This site on RanBD1, a domain of human RanBP2, poses a mixed chemical problem. Exposed aromatic side chains lie on a beta sheet, surrounded by lysines, arginines, glutamates and a polar loop. A binder has to cover the greasy part while dealing with neighbours that would otherwise be satisfied by water.

Target: HFEPVVPLPDKIEVKTGEEDEEEFFCNRAKLFRFDVESKEWKERGIGNVKILRHKTSGKIRLLMRREQVLKICANHYISPDMKLTPNAGSDRSFVWHALDYADELPKPEQLAIRFKTPEEAALFKCKFEEAQSILKA

Starting minibinder, 94 residues: MTLEEALRKEGLSFIVLVNKKKKELFVYVSPDDDYATEENRKKIENNEEFHRLAYKIVAQFLKKEYLNYKLKVSVKKGGGRSVTYYATLDDNIQ

Co-folded model of the target and the binder:
Amino acid sequence: HFEPVVPLPDKIEVKTGEEDEEEFFCNRAKLFRFDVESKEWKERGIGNVKILRHKTSGKIRLLMRREQVLKICANHYISPDMKLTPNAGSDRSFVWHALDYADELPKPEQLAIRFKTPEEAALFKCKFEEAQSILKA
Amino acid sequence: MTLEEALRKEGLSFIVLVNKKKKELFVYVSPDDDYATEENRKKIENNEEFHRLAYKIVAQFLKKEYLNYKLKVSVKKGGGRSVTYYATLDDNIQ
């Protein structure tokens, strides 16, 4: 039996569950969920929204974590039948429906996302639709 | 001028849900983390000023975008600097 020669540093490699996925998109955004009972959009978090393709299965998902605590606030597969709808009167926001797993159990959600700039929003739309095209092939 | 451009000038942002089947519209307005200047933030710290600006701009948007519709609009104020405008879209043209 041996003891470590040096105390371990606090830097530890953190597993996020993303290690087997490749990143199609990553940018900072603000997420909203529509709460059906109160009939209100509620702010769900700010952080990096990612579009990730699994290296083996080829499944593609949207994943977002709040930037300070890294808690998941959106987590769902992208499917060819999803519709990313521009938020009316906005060139930097989108609305869509998904079966979301952010709260561990699947929940049908109405989601909205807002980017800082129209250019970032356009890239998100492009990559989201590219993901859908890959899945239709 | 778009709704987003008008709100952004005052440091505000919005999300809209339109449901044509149910003839409903929900507009959520809150401070814009990305575009609010220090001047705008100080101005809208006043709750009455926030609501005055939000309603002025949203009302102009609704009148412009739904000229041919009858709208019944109601307001639900949030606990902080937030507000939801709920409108029903009636396609009965007078």
């Amino acid at each position: 039996h041996f003891e470590p020669v040096v105390p371990l540093p606090d830097k530890i490699e953190v597993k996020t569950g993303e290690e087997d996925e490749e990143e199609f998109f990553c940018n900072r955004a603000k997420l909203f969920r529509f709460d059906v009972e109160s009939k209100e959009w509620k702010e769900r978090g700010i952080g990096n929204v990612k579009i990730l393709r699994h290296k083996t299965s080829g499944k593609i998902r949207l994943l977002m974590r709040r930037e300070q605590v890294l808690k998941i606030c959106a987590n769902h597969y992208i499917s060819p039948d999803m519709k990313l709808t521009p938020n009316a009167g906005s060139d930097r926001s989108f609305v869509w429906h998904a079966l979301d797993y952010a709260d561990e159990l699947p929940k049908p959600e109405q989601l909205a996302i807002r980017f800082k700039t129209p250019e970032e929003a356009a890239l998100f739309k492009c990559k989201f639709e590219e993901a859908q095209s890959i899945l239709k092939a | 001028m778009t709704l987003e451009e008008a709100l952004r000038k005052e440091g505000l942002s919005f999300i809209v849900l339109v449901n044509k089947k149910k003839k409903e519209l929900f507009v959520y307005v809150s401070p814009d983390d990305d575009y609010a200047t220090e001047e705008n933030r100080k101005k809208i710290e006043n709750n009455e000023e926030f609501h005055r600006l939000a309603y002025k701009i949203v009302a102009q948007f609704l009148k412009k975008e739904y000229l041919n519709y009858k709208l019944k609009v109601s307001v639900k104020k949030g606990g902080g600097r937030s507000v939801t405008y709920y409108a029903t879209l009636d396609d009965n043209i007078q």

All structures here are predicted, and the outcomes are computed from those interfaces, not measured. Each round mutates the template, meaning the best binder so far.

## Round 1: V16F

V16F leaves predicted affinity about the same, so the template stays. This position on binder strand 1 hydrogen-bonds to target Asn87 through its backbone, which works with either side chain. The ring adds contact with target Ala88, but binder Leu17 and Phe26 lose some packing, possibly cancelling the gain.

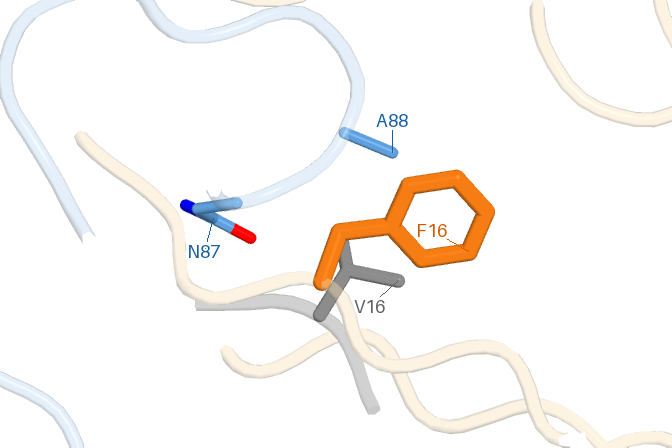
V16F beside target Asn87 and Ala88, with the old side chain gray, the new one orange and target residues blue. These views use one predicted model apiece and draw its polar contacts as dashes; the description keeps to bonds found in a majority of the models.

## Round 2: E4H/F14Y/V16L

E4H/F14Y/V16L underperforms in silico. In the template, Glu4 on helix 1 makes a salt bridge to target Arg92 and a hydrogen bond to target Ser90, while binder Phe14 and Val16 hold strand 1 against target Asn87. The variant cannot be placed reliably. Losing the acid is a plausible cause, but the three mutations are not separable.

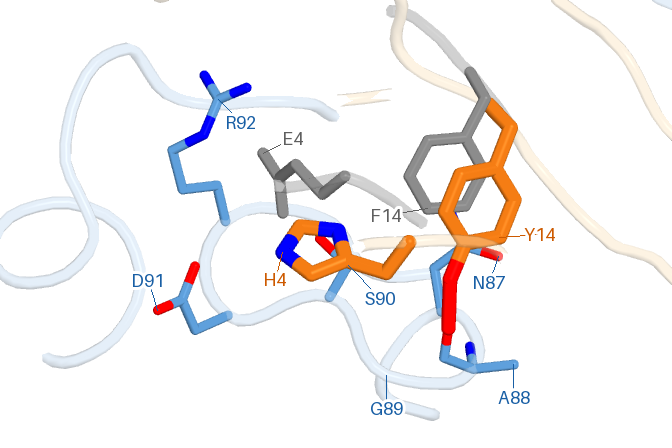
F14Y and E4H along the target loop from Asn87 to Arg92.

## Round 3: Y28N

The predicted effect of Y28N is negative. Tyr28, on binder strand 2, lies against target Phe32 and Trp41 and hydrogen-bonds to target Glu43. Asparagine is short and strongly polar, so it probably covers those aromatics poorly, though there is no dependable model of its contacts.

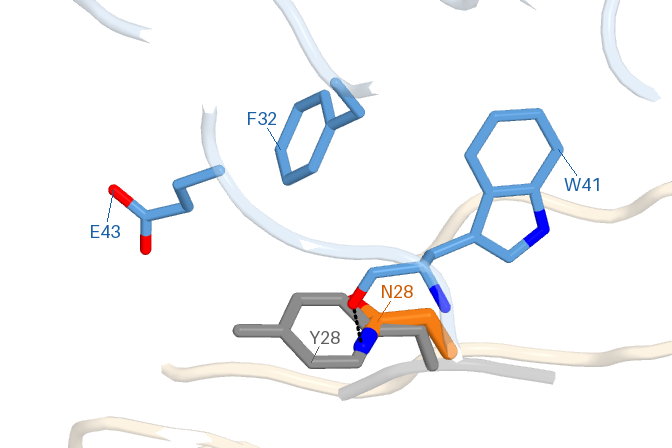
Y28N with target Phe32, Trp41 and Glu43.

## Round 4: L17F

L17F is predicted to bind worse. Leu17 on binder strand 1 nestles against target Phe34, Trp41 and Gln110, whereas the mutant has no well-defined binding mode. Since both side chains are hydrophobic, the likely problem is shape: a larger, flat ring may not fit where leucine does.

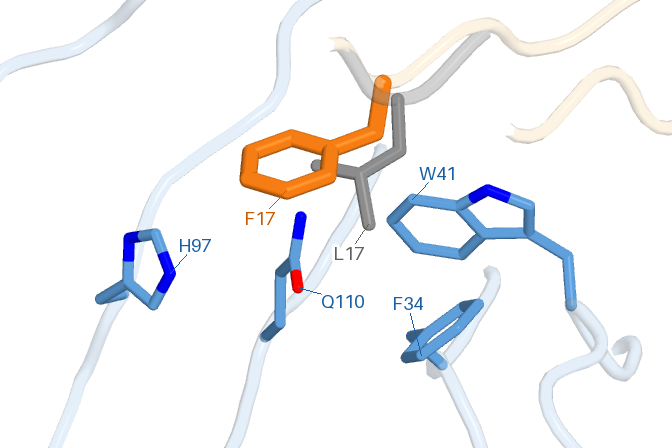
L17F among target Phe34, Trp41, His97 and Gln110.

## Round 5: T84R

T84R ranks slightly worse. Threonine on binder strand 4 only grazes target Lys39 and Glu40. Arginine reaches both and hydrogen-bonds to the target backbone at Ser38 and Lys39, while binder Tyr28 loses its bond to target Glu43. The new contacts may not repay that loss and the cost of ordering a long side chain.

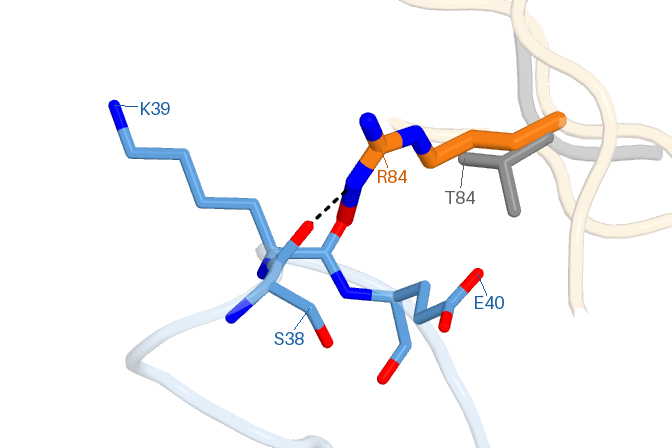
T84R near target Ser38, Lys39 and Glu40.

## Round 6: E4Y/Q60E

Predicted affinity is lower with E4Y/Q60E. Tyrosine cannot reproduce the salt bridge between binder Glu4 and target Arg92, and the modelled complex becomes uncertain. Gln60, on binder helix 3, has no consistent target contact, so suspicion falls on position 4, although an indirect effect of Q60E remains possible.

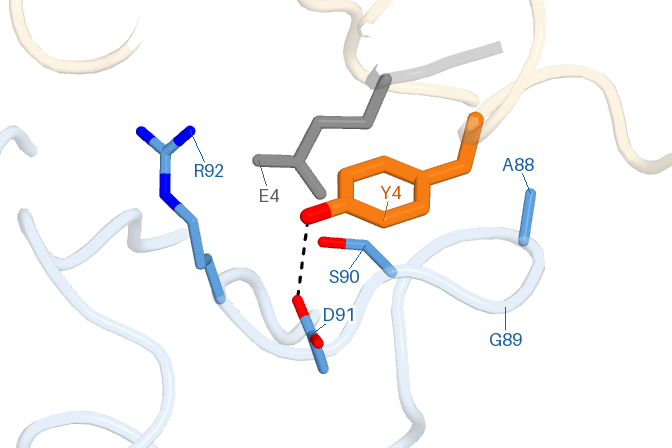
E4Y beside the target loop from Ala88 to Arg92.

## Round 7: D32Y

D32Y ranks far worse, leaving the starting design as the template. Asp32 sits in a binder loop and pairs with target Arg92. Tyrosine removes the charge and adds bulk, and no convincing complex emerges. This suggests that the basic surface opposite prefers a small acid.

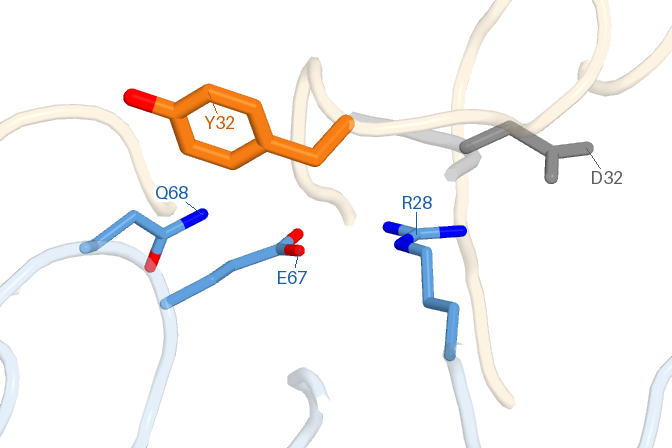
D32Y with target Arg28, Glu67 and Gln68, the old binder overlaid on the new pose.

## Round 8: S13L/F14H/Y28T

S13L/F14H/Y28T outperforms the template in silico by a wide margin and replaces it. On binder strand 1, Leu13 gives up serine's hydrogen bond to target Arg114 but still leans on that residue and now reaches target Phe32. Binder His14 keeps the backbone bond to target Asn87 and trades some loop packing for a hydrogen bond to the backbone of target Ala88. Binder Thr28 lets go of target Phe32 and Glu43, stays against target Trp41 and bonds to its backbone.

The whole binder shifts. Its Leu3 meets target Gly89 and its Glu4 pairs with target Arg114, while its Asp32 and Asp33 lose their bridges to target Arg92 and Lys30, respectively. Leucine may take over covering the aromatic patch, and beta-branched threonine generally suits a strand better than the asparagine of round 3. No single mutation can take the credit, though.

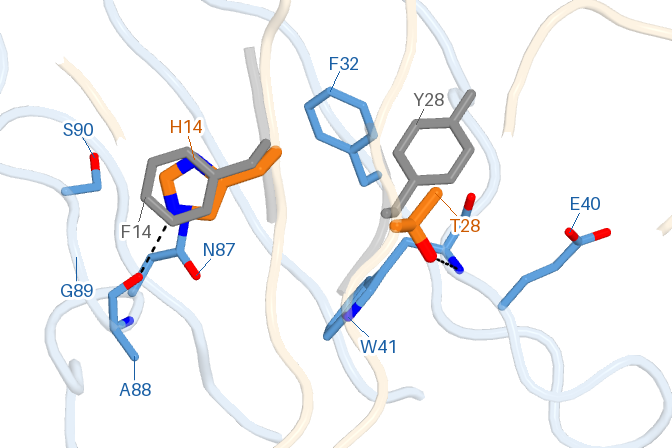
F14H and Y28T with target Phe32, Glu40, Trp41 and Asn87 through Ser90.

## Round 9: H14N/L17N/T28R

H14N/L17N/T28R has a strongly negative predicted effect. In the template, His14 bonds to the target loop, Leu17 covers target Phe34 and Trp41, and Thr28 touches the same tryptophan. The variant's placement is unreliable. Putting an amide and a long cation against that aromatic surface is a likely liability, and the histidine's loss may add to it.

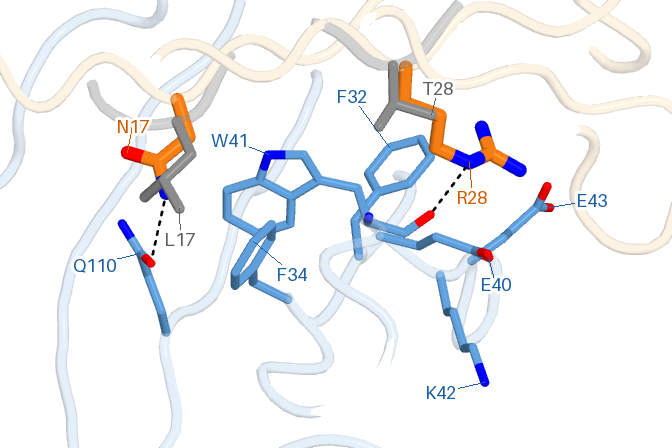
T28R and L17N around target Phe32, Phe34, Trp41 and Glu43.

## Round 10: I15N

I15N is predicted to bind better and is carried forward. Asn15 on binder strand 1 retains isoleucine's contact with target Phe32 and Trp41, loses target Ala112, and hydrogen-bonds to target Asn87. Meanwhile, the backbone bond of binder His14 switches from target Asn87 to Arg114, and binder Lys72 reaches the backbone of target Ser38. A polar group may work here because it has a partner at the edge of the aromatic patch.

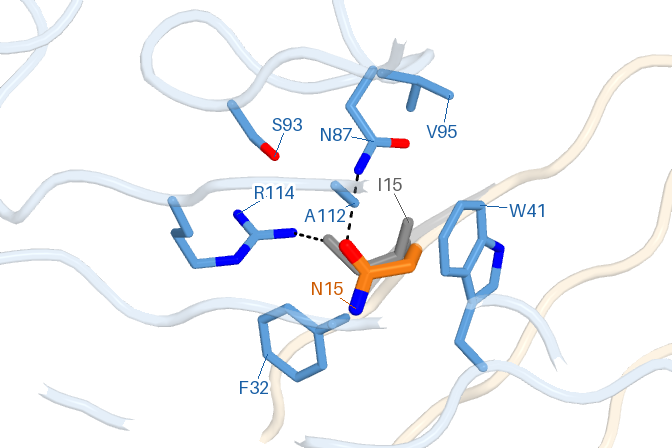
I15N among target Phe32, Trp41, Asn87 and Ala112.

## Round 11: D34Q

With D34Q, predicted affinity is far lower. Asp34 in the binder loop forms a salt bridge with target Lys30. Glutamine is still polar but is longer and neutral, and the mutant finds no trustworthy position on the target. As in round 7, the loop's negative charge appears to matter.

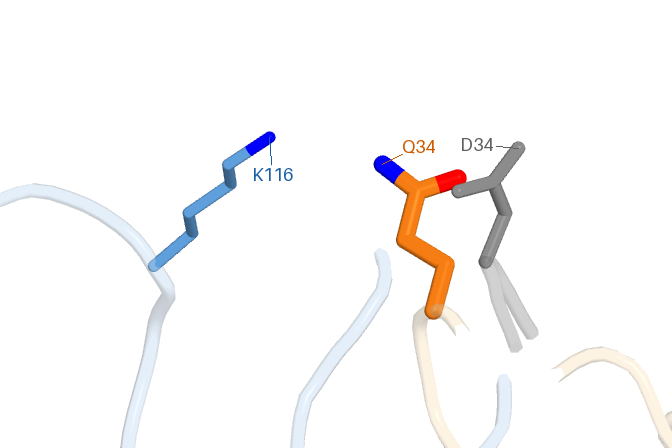
D34Q near target Lys116, with the old binder superimposed on the new pose.

## Round 12: N15I/S74V

N15I/S74V ranks better and becomes the template. Binder Ile15 regains target Ala112, and the backbone of binder His14 returns to target Asn87. On binder strand 3, Val74 rests against target Glu40 without serine's hydrogen bond. Binder Asp32 gains a salt bridge to target Arg114 as binder Glu4 loses its own.

Because N15I undoes round 10, this design differs from the round 8 template only by S74V, so the successive rankings favor valine. Its preference for strands is one possible reason. Whether isoleucine beats asparagine alongside that valine is untested.

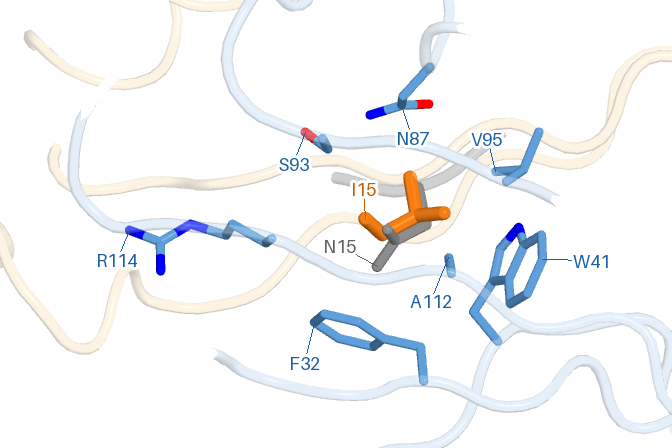
N15I with target Phe32, Trp41, Asn87 and Ala112.

## Round 13: D34W/L62W

D34W/L62W slightly underperforms in silico. In this template, Asp34 pairs with target Arg28 and Arg114. Tryptophan sacrifices those bridges but spreads over target Ala29, Lys30, Ile46, Phe115 and Lys116. That packing may explain why the penalty is milder than for D34Q, although the templates differ. Position 62 on binder helix 3 makes no lasting target contact either way, and its contribution is unknown.

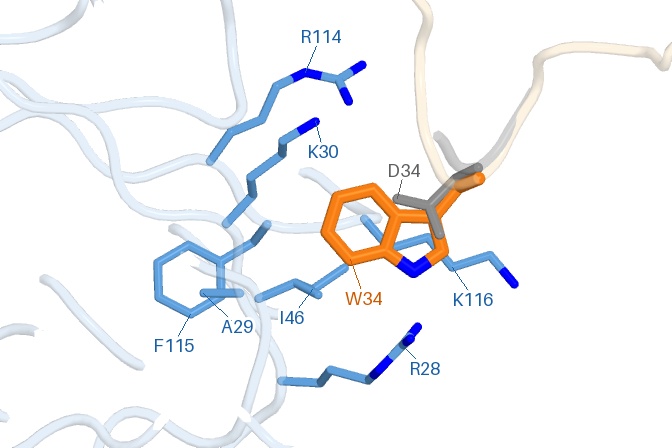
D34W with target Arg28, Lys30, Ile46, Arg114 and Lys116.

## Round 14: H14Y/D33E/K76R

The predicted effect of H14Y/D33E/K76R is negative. Binder Tyr14 adds hydrogen bonds to the target backbone at Gly89 and Ser90. Arg76, on binder strand 3, keeps the bridge to target Glu40 and reaches target Trp41 and Lys42. Binder Glu33 still pairs with target Lys30 but approaches the like charge of target Glu43, and binder Leu3 and Glu4 lose their hold on target Gly89. Repulsion and a looser helix 1 could outweigh the added bonds.

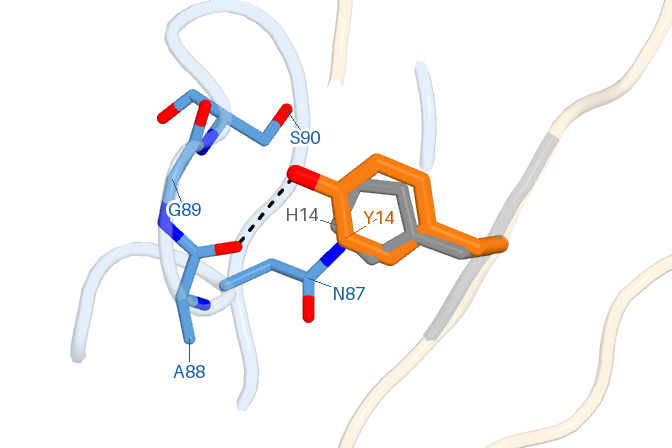
H14Y beside target Asn87, Ala88, Gly89 and Ser90.

## Round 15: F26M/K76Q

F26M/K76Q ranks about level with the template, which is retained. Phe26 on binder strand 2 contacts target Phe34 and Lys39, whereas methionine only brushes the former. Binder Gln76 exchanges the salt bridge with target Glu40 for simple packing and a bond to the backbone of target Trp41. Binder strand 1 also loses some packing, so the contacts do not readily explain the tie.

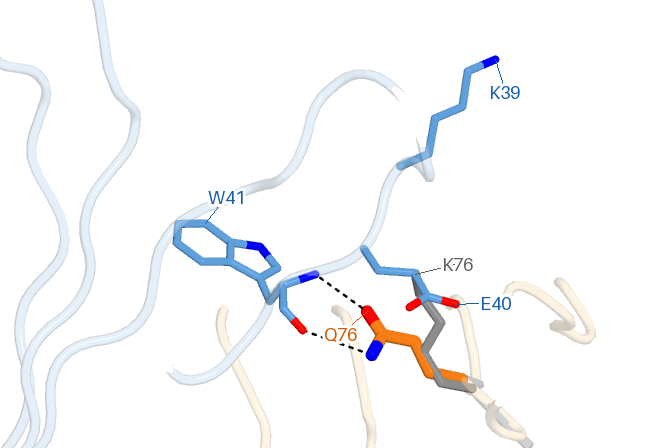
K76Q with target Lys39, Glu40 and Trp41, the old binder overlaid on the new pose.

## What the predictions favor

The best design is the round 12 template, which carries S13L/F14H/Y28T/S74V and is predicted to bind far better than the start.

Its sequence: MTLEEALRKEGLLHIVLVNKKKKELFVTVSPDDDYATEENRKKIENNEEFHRLAYKIVAQFLKKEYLNYKLKVVVKKGGGRSVTYYATLDDNIQ

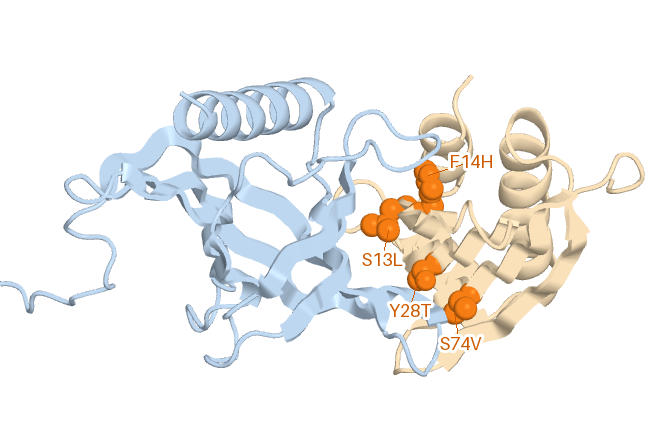
The final complex, with the target pale blue, the binder pale orange and side chains that differ from the start as orange spheres.

At the centre, the predictions favor aliphatic side chains at binder positions 13, 15 and 17, covering target Phe32, Phe34 and Trp41. Position 15 also accepts an asparagine that bonds to target Asn87. The best binder holds that same target residue through the backbones of His14 and Val16, and uses compact, beta-branched residues at 28 and 74.

Around the rim, the models favor acids at binder positions 4, 32, 33 and 34, facing target Arg28, Lys30, Arg92 and Arg114. Binder positions 26 and 76 look more tolerant, at least of the paired change tried. Avoid neutralizing the rim acids, or placing phenylalanine at binder position 17 or asparagine at 28. Be wary of adding bulk just for reach, since the larger side chains in rounds 1, 5, 13 and 14 make new contacts without raising predicted affinity.